Engineer: The target is a bacterial SCP2 domain-containing protein. Its site combines methionine-rich helices with neighbouring strands, and the binder is a nanobody.

Target: MTAVFPSDEWLKGLEEKLNSDRKYAEIAKDWEGDLVFVIEPEGNLKEQLTFYLDLWHGSCRKVEYKPSLKSYPNPTFILTASYDNITEILSGKMNPMTAMMTSKLKVKGSLGYMMRNVPTVLDFVRVAQEATEEIL

Starting binder: EVQLVESGGGLVQPGGSLRLSCAASGFTISDYIMSWVRQAPGKGLEWIGRIDEGGSTYYNPSLKSLVTISRDNSKNTLYLQMNSLRAEDTATYYCATFMEEPDGYFKAYWGQGTTVTVSS

This is the structural model for those sequences.
Amino acid sequence: MTAVFPSDEWLKGLEEKLNSDRKYAEIAKDWEGDLVFVIEPEGNLKEQLTFYLDLWHGSCRKVEYKPSLKSYPNPTFILTASYDNITEILSGKMNPMTAMMTSKLKVKGSLGYMMRNVPTVLDFVRVAQEATEEIL
Amino acid sequence: EVQLVESGGGLVQPGGSLRLSCAASGFTISDYIMSWVRQAPGKGLEWIGRIDEGGSTYYNPSLKSLVTISRDNSKNTLYLQMNSLRAEDTATYYCATFMEEPDGYFKAYWGQGTTVTVSS
Repeated sequence: MTAVFPSDEWLKGLEEKLNSDRKYAEIAKDWEGDLVFVIEPEGNLKEQLTFYLDLWHGSCRKVEYKPSLKSYPNPTFILTASYDNITEILSGKMNPMTAMMTSKLKVKGSLGYMMRNVPTVLDFVRVAQEATEEIL
Repeated sequence: EVQLVESGGGLVQPGGSLRLSCAASGFTISDYIMSWVRQAPGKGLEWIGRIDEGGSTYYNPSLKSLVTISRDNSKNTLYLQMNSLRAEDTATYYCATFMEEPDGYFKAYWGQGTTVTVSS
């Protein structure tokens, strides 16, 4: 299920691709940490958008679009970016490492863990790009 | 106070090599992940790579054959070795690190940059 970002369909499509991609499974086999994305309104996004992914040992165990964050009080990472910055990453116009270095993608959690695991970060973004057919 | 000061830029011929330095003060570089980033005139920032606390390096795949990141912990200095330089490597080069803010988010600390011009 690939779809138009942002949507519940897109997030479910990403979950399916993460769980079927053999390259991701191998690269991310040691990754332990769930993610909350916080997308700030900008451009075509008029309100803040959140979504959740439980990434574990090369798999995605759960996703949730617009979750109640009380259900996830202690995510391993909170990733915050404006809508335009997220769309630049998804369209391949901005490297996610560059986004982190310039605070266009803000990280709460162990940034050191992410920076030691750059191959996993880049491969997650590759799968997200492949899950995206159109960006609103 | 955290400071990063890049040096070693200048004019170089195509095919040449150059080593950039980043002198750090106010923190110990071996306790942090250190990165290099560049910005060509009129272009966006491009991440080059990083060296972690244990000395393991990882490079932007599009650049990895051209660059080597190293450090000298006794001098608290990060290095970027660049080989086989071409005109498209003309850019301002920055070193950077992340430090945790009280709210749990990280902030990047940057040097002022050093400019490399590759011209025949």

Analyst: Every verdict on binding comes from a computed assessment of a modelled structure, and neither is measured. Numbering is sequential along each chain, with no antibody scheme. Each mutant is built on the template, the best binder so far.

Engineer: Binder Tyr58 touches target Val118, Pro119 and Leu122. Tyr105, in CDR3, lies along the target's Lys106–Lys108 strand and hydrogen-bonds to its Thr80. Is p.Tyr58Thr/p.Tyr105Glu favourable?

Analyst: No, it is predicted to be unfavourable, and no reliable pose emerges. Losing two aromatic rings probably costs packing, but their effects can't be separated.

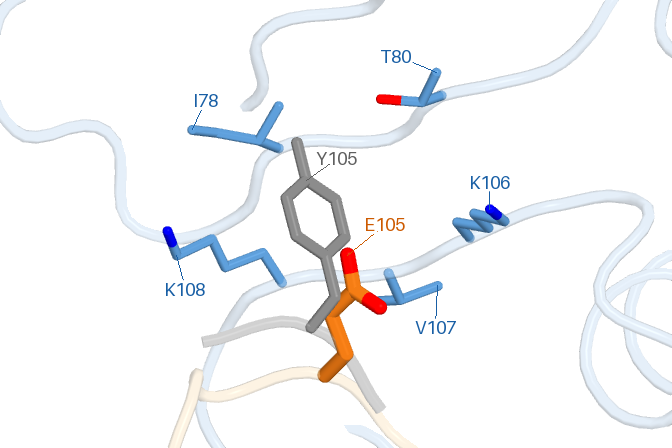
The p.Tyr105Glu substitution, old side chain gray and new orange, with target Ile78, Thr80 and Lys106–Lys108 in blue. Dashes in these pictures mark polar contacts in a single prediction; the discussion ignores those that don't recur across predictions.

Engineer: Asp31, in CDR1, has no steady target contact. Where does p.Asp31Ser land relative to the template?

Analyst: On par in the prediction, so it isn't kept. Serine finds no partner either.

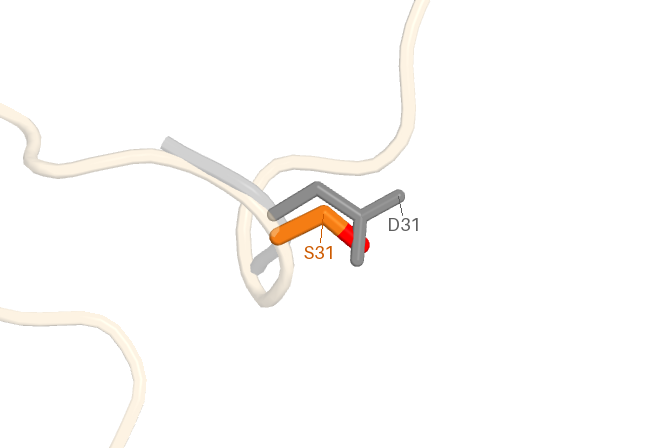
The p.Asp31Ser substitution, with no target residue near enough to draw.

Engineer: Binder Ser35 touches target Met101, and CDR3's Gly104 grazes target Val107–Gly109. Does p.Ser35Val/p.Gly104Tyr bind less well?

Analyst: Yes, predicted binding is weaker. Valine keeps Met101 and tyrosine reaches target Lys108, but some packing on target Met100, Met115 and Arg116 disappears. The added bulk may shift the binder.

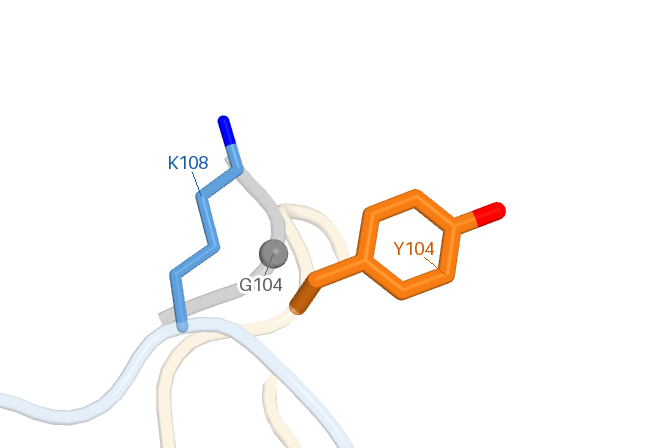
The p.Gly104Tyr substitution beside target Lys108.

Engineer: Glu53, in CDR2, forms a salt bridge with target Arg116. Is p.Glu53Trp a favourable change?

Analyst: It is computed to be neutral. Tryptophan rests against target Gly112 and Arg116, perhaps making up for the lost charge pair.

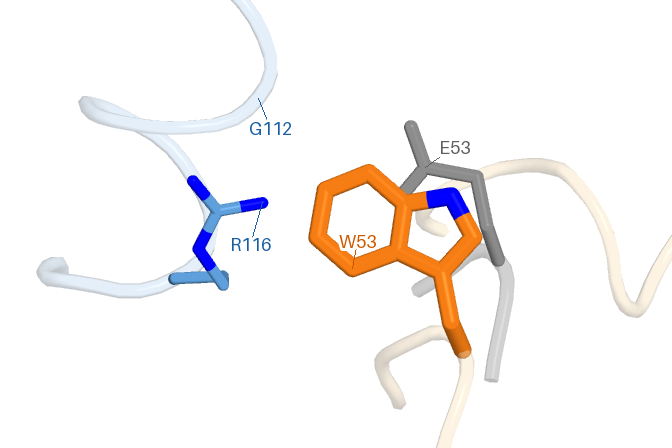
The p.Glu53Trp substitution with target Gly112 and Arg116.

Engineer: Neighbouring Asp52 leans on target Arg116. Where does p.Asp52Ser fall?

Analyst: Level with the template, as modelled. Serine keeps that contact, so the charge seems dispensable here.

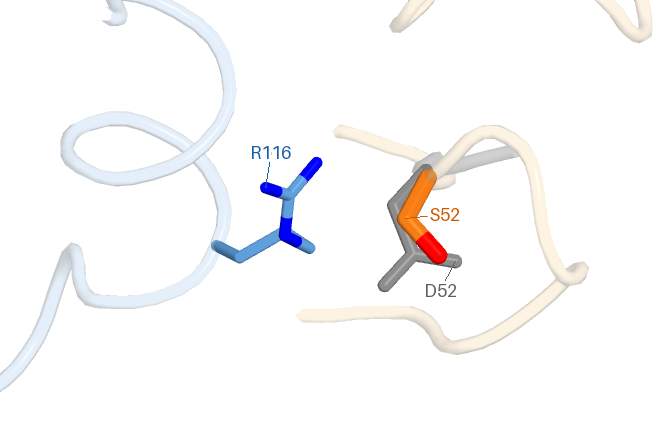
The p.Asp52Ser substitution beside target Arg116.

Engineer: Back at binder Glu53 and its bridge to target Arg116, does p.Glu53Tyr weaken binding?

Analyst: No, it is expected to bind just as well. Tyrosine only brushes target Gly112 and Arg116, suggesting that this position contributes little. The starting design remains the template.

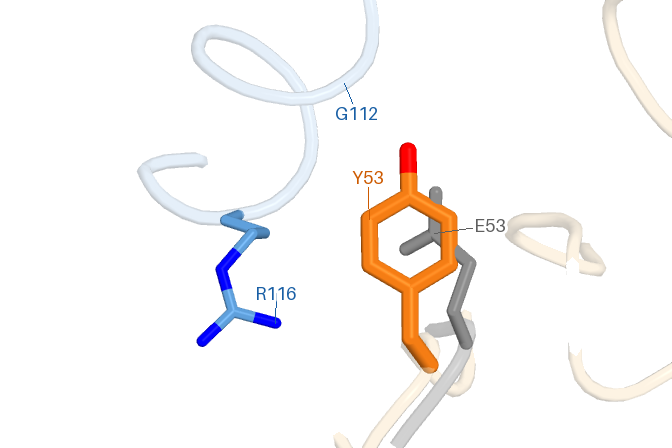
The p.Glu53Tyr substitution with target Gly112 and Arg116.

Engineer: Arg50, in CDR2, lies against target Met115 and Arg116 and hydrogen-bonds to their backbone, while binder Tyr105 covers the strand. Does p.Arg50Ser/p.Tyr105Asn help?

Analyst: No, the prediction is unfavourable, with no dependable pose. Asparagine may be too small to cover the strand, though the serine could also matter.

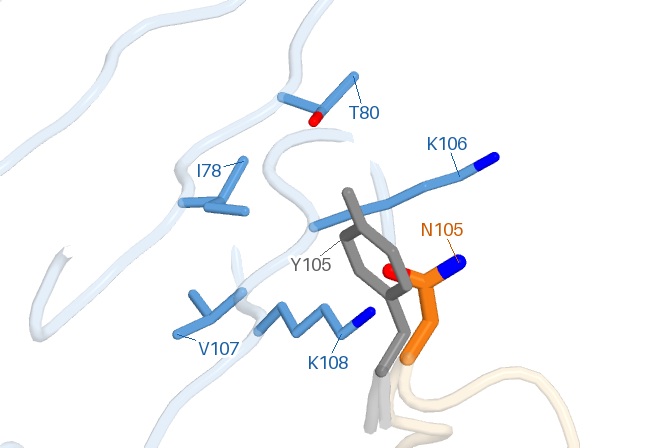
The p.Tyr105Asn substitution with target Ile78, Thr80 and Lys106–Lys108.

Engineer: Ile33, in CDR1, touches target Gly112 and Met115. Changing it along with that strand-covering tyrosine, where does p.Ile33Arg/p.Tyr105Thr land?

Analyst: Far below the template in predicted binding, and its placement is uncertain. The ring is lost again, and the new arginine may repel target Arg116.

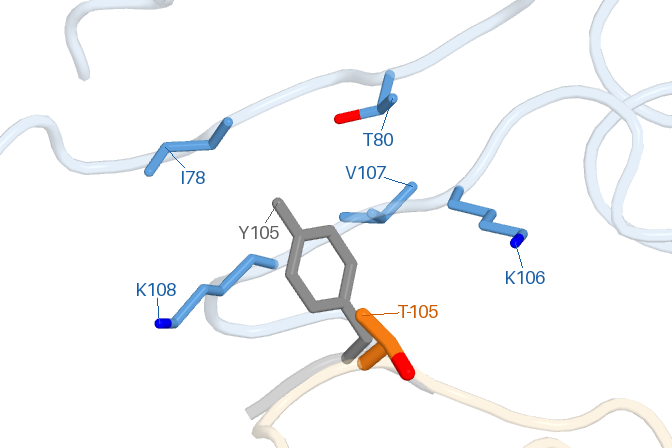
The p.Tyr105Thr substitution with target Ile78, Thr80 and Lys106–Lys108.

Engineer: Does p.Arg50Gly, removing the side chain bonded to target Met115 and Arg116, bind less well?

Analyst: No, it is predicted to bind better and becomes the template. Glycine makes no steady contact, but binder Trp47 now reaches target Met115, binder Ile33 reaches target Leu111, and binder Leu45 gains a backbone hydrogen bond with target Thr98. Binder Glu53 loses its salt bridge. Removing the long arginine probably lets the framework settle differently against the helices.

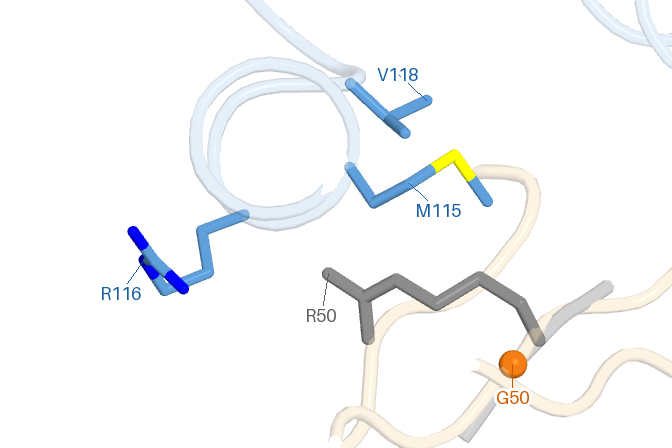
The p.Arg50Gly substitution with target Met115, Arg116 and Val118.

Engineer: Binder Tyr58 now rests on target Met115 and Arg116, and binder Gly104 skims the strand. Is p.Tyr58Trp/p.Gly104Ile favourable?

Analyst: No, it is modelled as strongly unfavourable. Tryptophan hydrogen-bonds to target Met115's backbone and isoleucine meets target Lys108, yet binder Trp47 loses target Met101 and Met115. The larger side chains may lever the framework away.

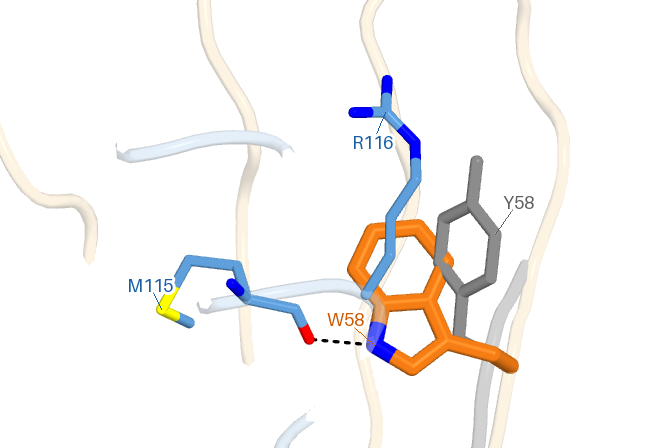
The p.Tyr58Trp substitution with target Met115 and Arg116, the old binder laid onto the new pose.

Engineer: Binder Ile33 touches target Leu111 and Met115, while CDR3's Lys107 hardly reaches target Ser103. Is p.Ile33Asn/p.Lys107Asn a weaker binder?

Analyst: Yes, by prediction. Asn33 hydrogen-bonds to target Met115's backbone but leaves Leu111, and Asn107 has no steady partner. The binder also loses its Leu45 hydrogen bond and a salt bridge from Asp52 to target Arg116, which may outweigh the gain.

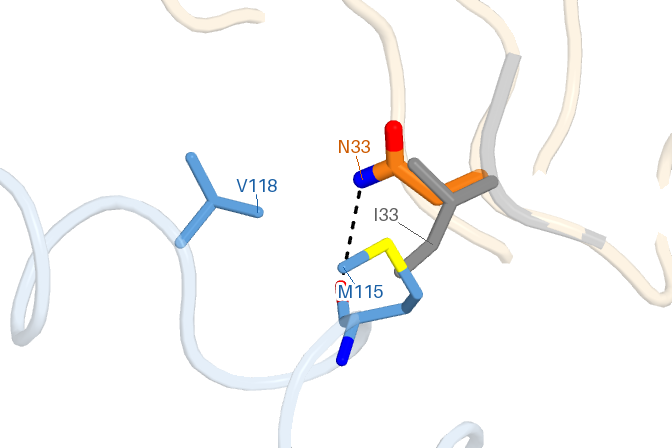
The p.Ile33Asn substitution with target Met115 and Val118, the old binder laid onto the new pose.

Engineer: With that same Ile33 on the helix and binder Asp31 still unengaged, where does p.Asp31Ser/p.Ile33Asp land?

Analyst: Above the template in predicted binding, so both substitutions carry forward. Asp33 takes over from binder Asp52 in bridging to target Arg116. Binder Leu45 and Ala96 gain target Met101 as binder Val37 and Trp47 lose it. Aspartate is the likelier cause, since p.Asp31Ser alone is neutral on the starting design.

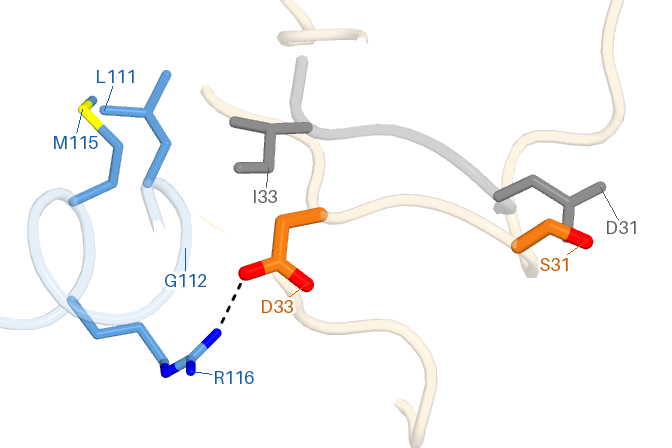
The p.Asp31Ser/p.Ile33Asp substitutions with target Leu111, Gly112, Met115 and Arg116.

Engineer: Binder Asp33 and Tyr58 both now contact target Arg116. Is p.Asp33Leu/p.Tyr58Ser a favourable change?

Analyst: No, it is computed to be unfavourable. Leucine touches target Leu111 and Gly112, and serine hydrogen-bonds to target Met115's backbone. Both give up Arg116, a plausible reason for the decline.

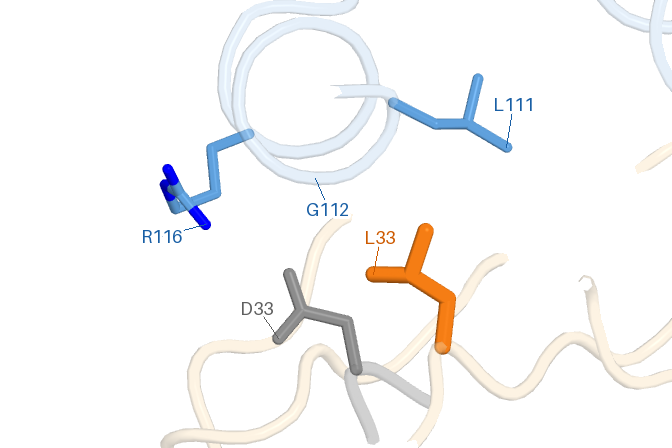
The p.Asp33Leu substitution with target Leu111, Gly112 and Arg116.

Engineer: Binder Ser35 now just grazes target Met115. Binder Tyr105 covers target Ile78, Thr80 and Lys106–Lys108, keeping its hydrogen bond. Where does p.Ser35Phe/p.Tyr105Trp stand?

Analyst: Higher in the predictions, making it the new template. Phenylalanine spans target Met101 and Met115, and binder Val37 picks up target Met97 and Met101. Tryptophan covers the same strand residues without bonding to Thr80, suggesting that ring surface matters more than the hydroxyl. Neither substitution can take sole credit.

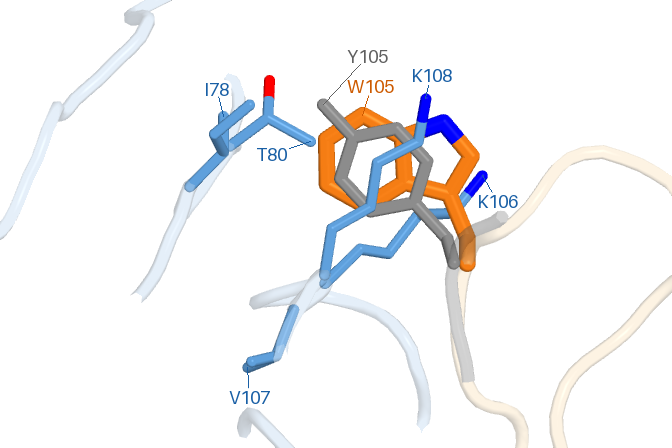
The p.Tyr105Trp substitution with target Ile78, Thr80 and Lys106–Lys108.

Engineer: Ala96, at the base of CDR3, touches target Met101. Does p.Ala96Leu bind less well?

Analyst: Yes, weaker binding is expected. Leucine still touches Met101, but binder Phe35 loses that contact and binder Leu45 loses its bond to target Thr98. The space is probably already full.

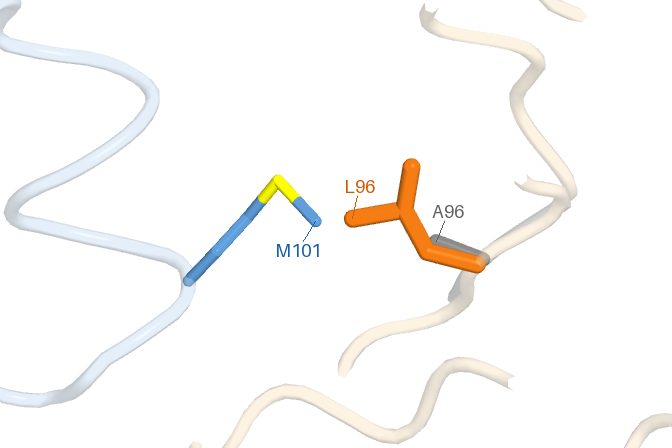
The p.Ala96Leu substitution beside target Met101.

Engineer: Phe98, in CDR3, sits among target Met100, Leu111 and Met115. Is p.Phe98Glu favourable?

Analyst: No, it is predicted to be very unfavourable, with no trustworthy pose. Putting a charge in place of a ring on this greasy patch is probably costly.

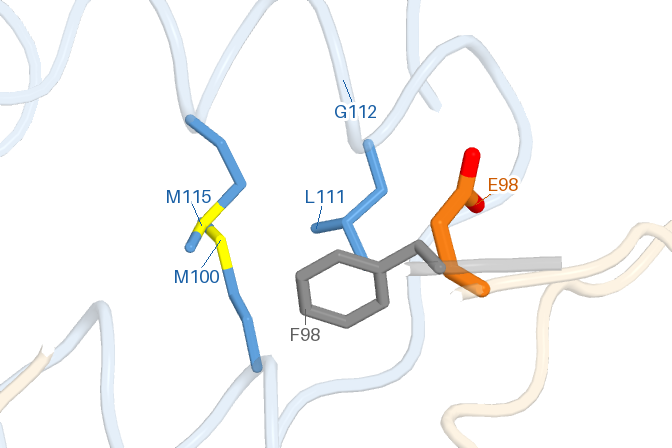
The p.Phe98Glu substitution with target Met100, Leu111, Gly112 and Met115.

Engineer: Which design comes out best overall?

Analyst: The one carrying p.Asp31Ser/p.Ile33Asp/p.Ser35Phe/p.Arg50Gly/p.Tyr105Trp. It is predicted to bind far better than the start, with a confidently modelled interface.

Final binder: EVQLVESGGGLVQPGGSLRLSCAASGFTISSYDMFWVRQAPGKGLEWIGGIDEGGSTYYNPSLKSLVTISRDNSKNTLYLQMNSLRAEDTATYYCATFMEEPDGWFKAYWGQGTTVTVSS

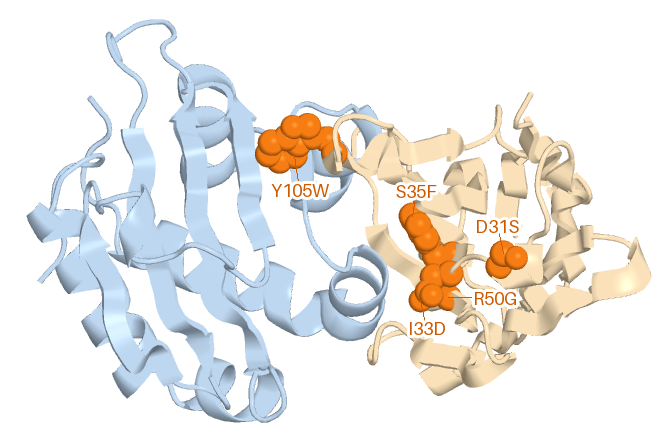
The whole final complex, target pale blue and binder pale orange, with side chains that differ from the start as orange spheres.

Engineer: What does this target want from a binder?

Analyst: The predictions favour hydrophobic cover for its helices. Binder Phe35 and Phe98 supply aromatic rings, while framework Val37, Leu45, Trp47 and Trp110 surround target Met97 and Met101. At the strands, they favour a large aromatic at binder position 105, beside the backbone hydrogen bond between binder Phe106 and target Val107. Target Arg116 appears best served by aspartate at binder position 33, with Tyr58 alongside.

They also favour keeping the binder small at Gly50 and Ala96, whereas its positions 31, 52 and 53 tolerate the substitutions tried. They disfavour glutamate at 98 and leucine at 96. Non-aromatic polar residues at 105, bulk at 104 and replacements for Tyr58 also look unfavourable, though that evidence comes only from paired substitutions.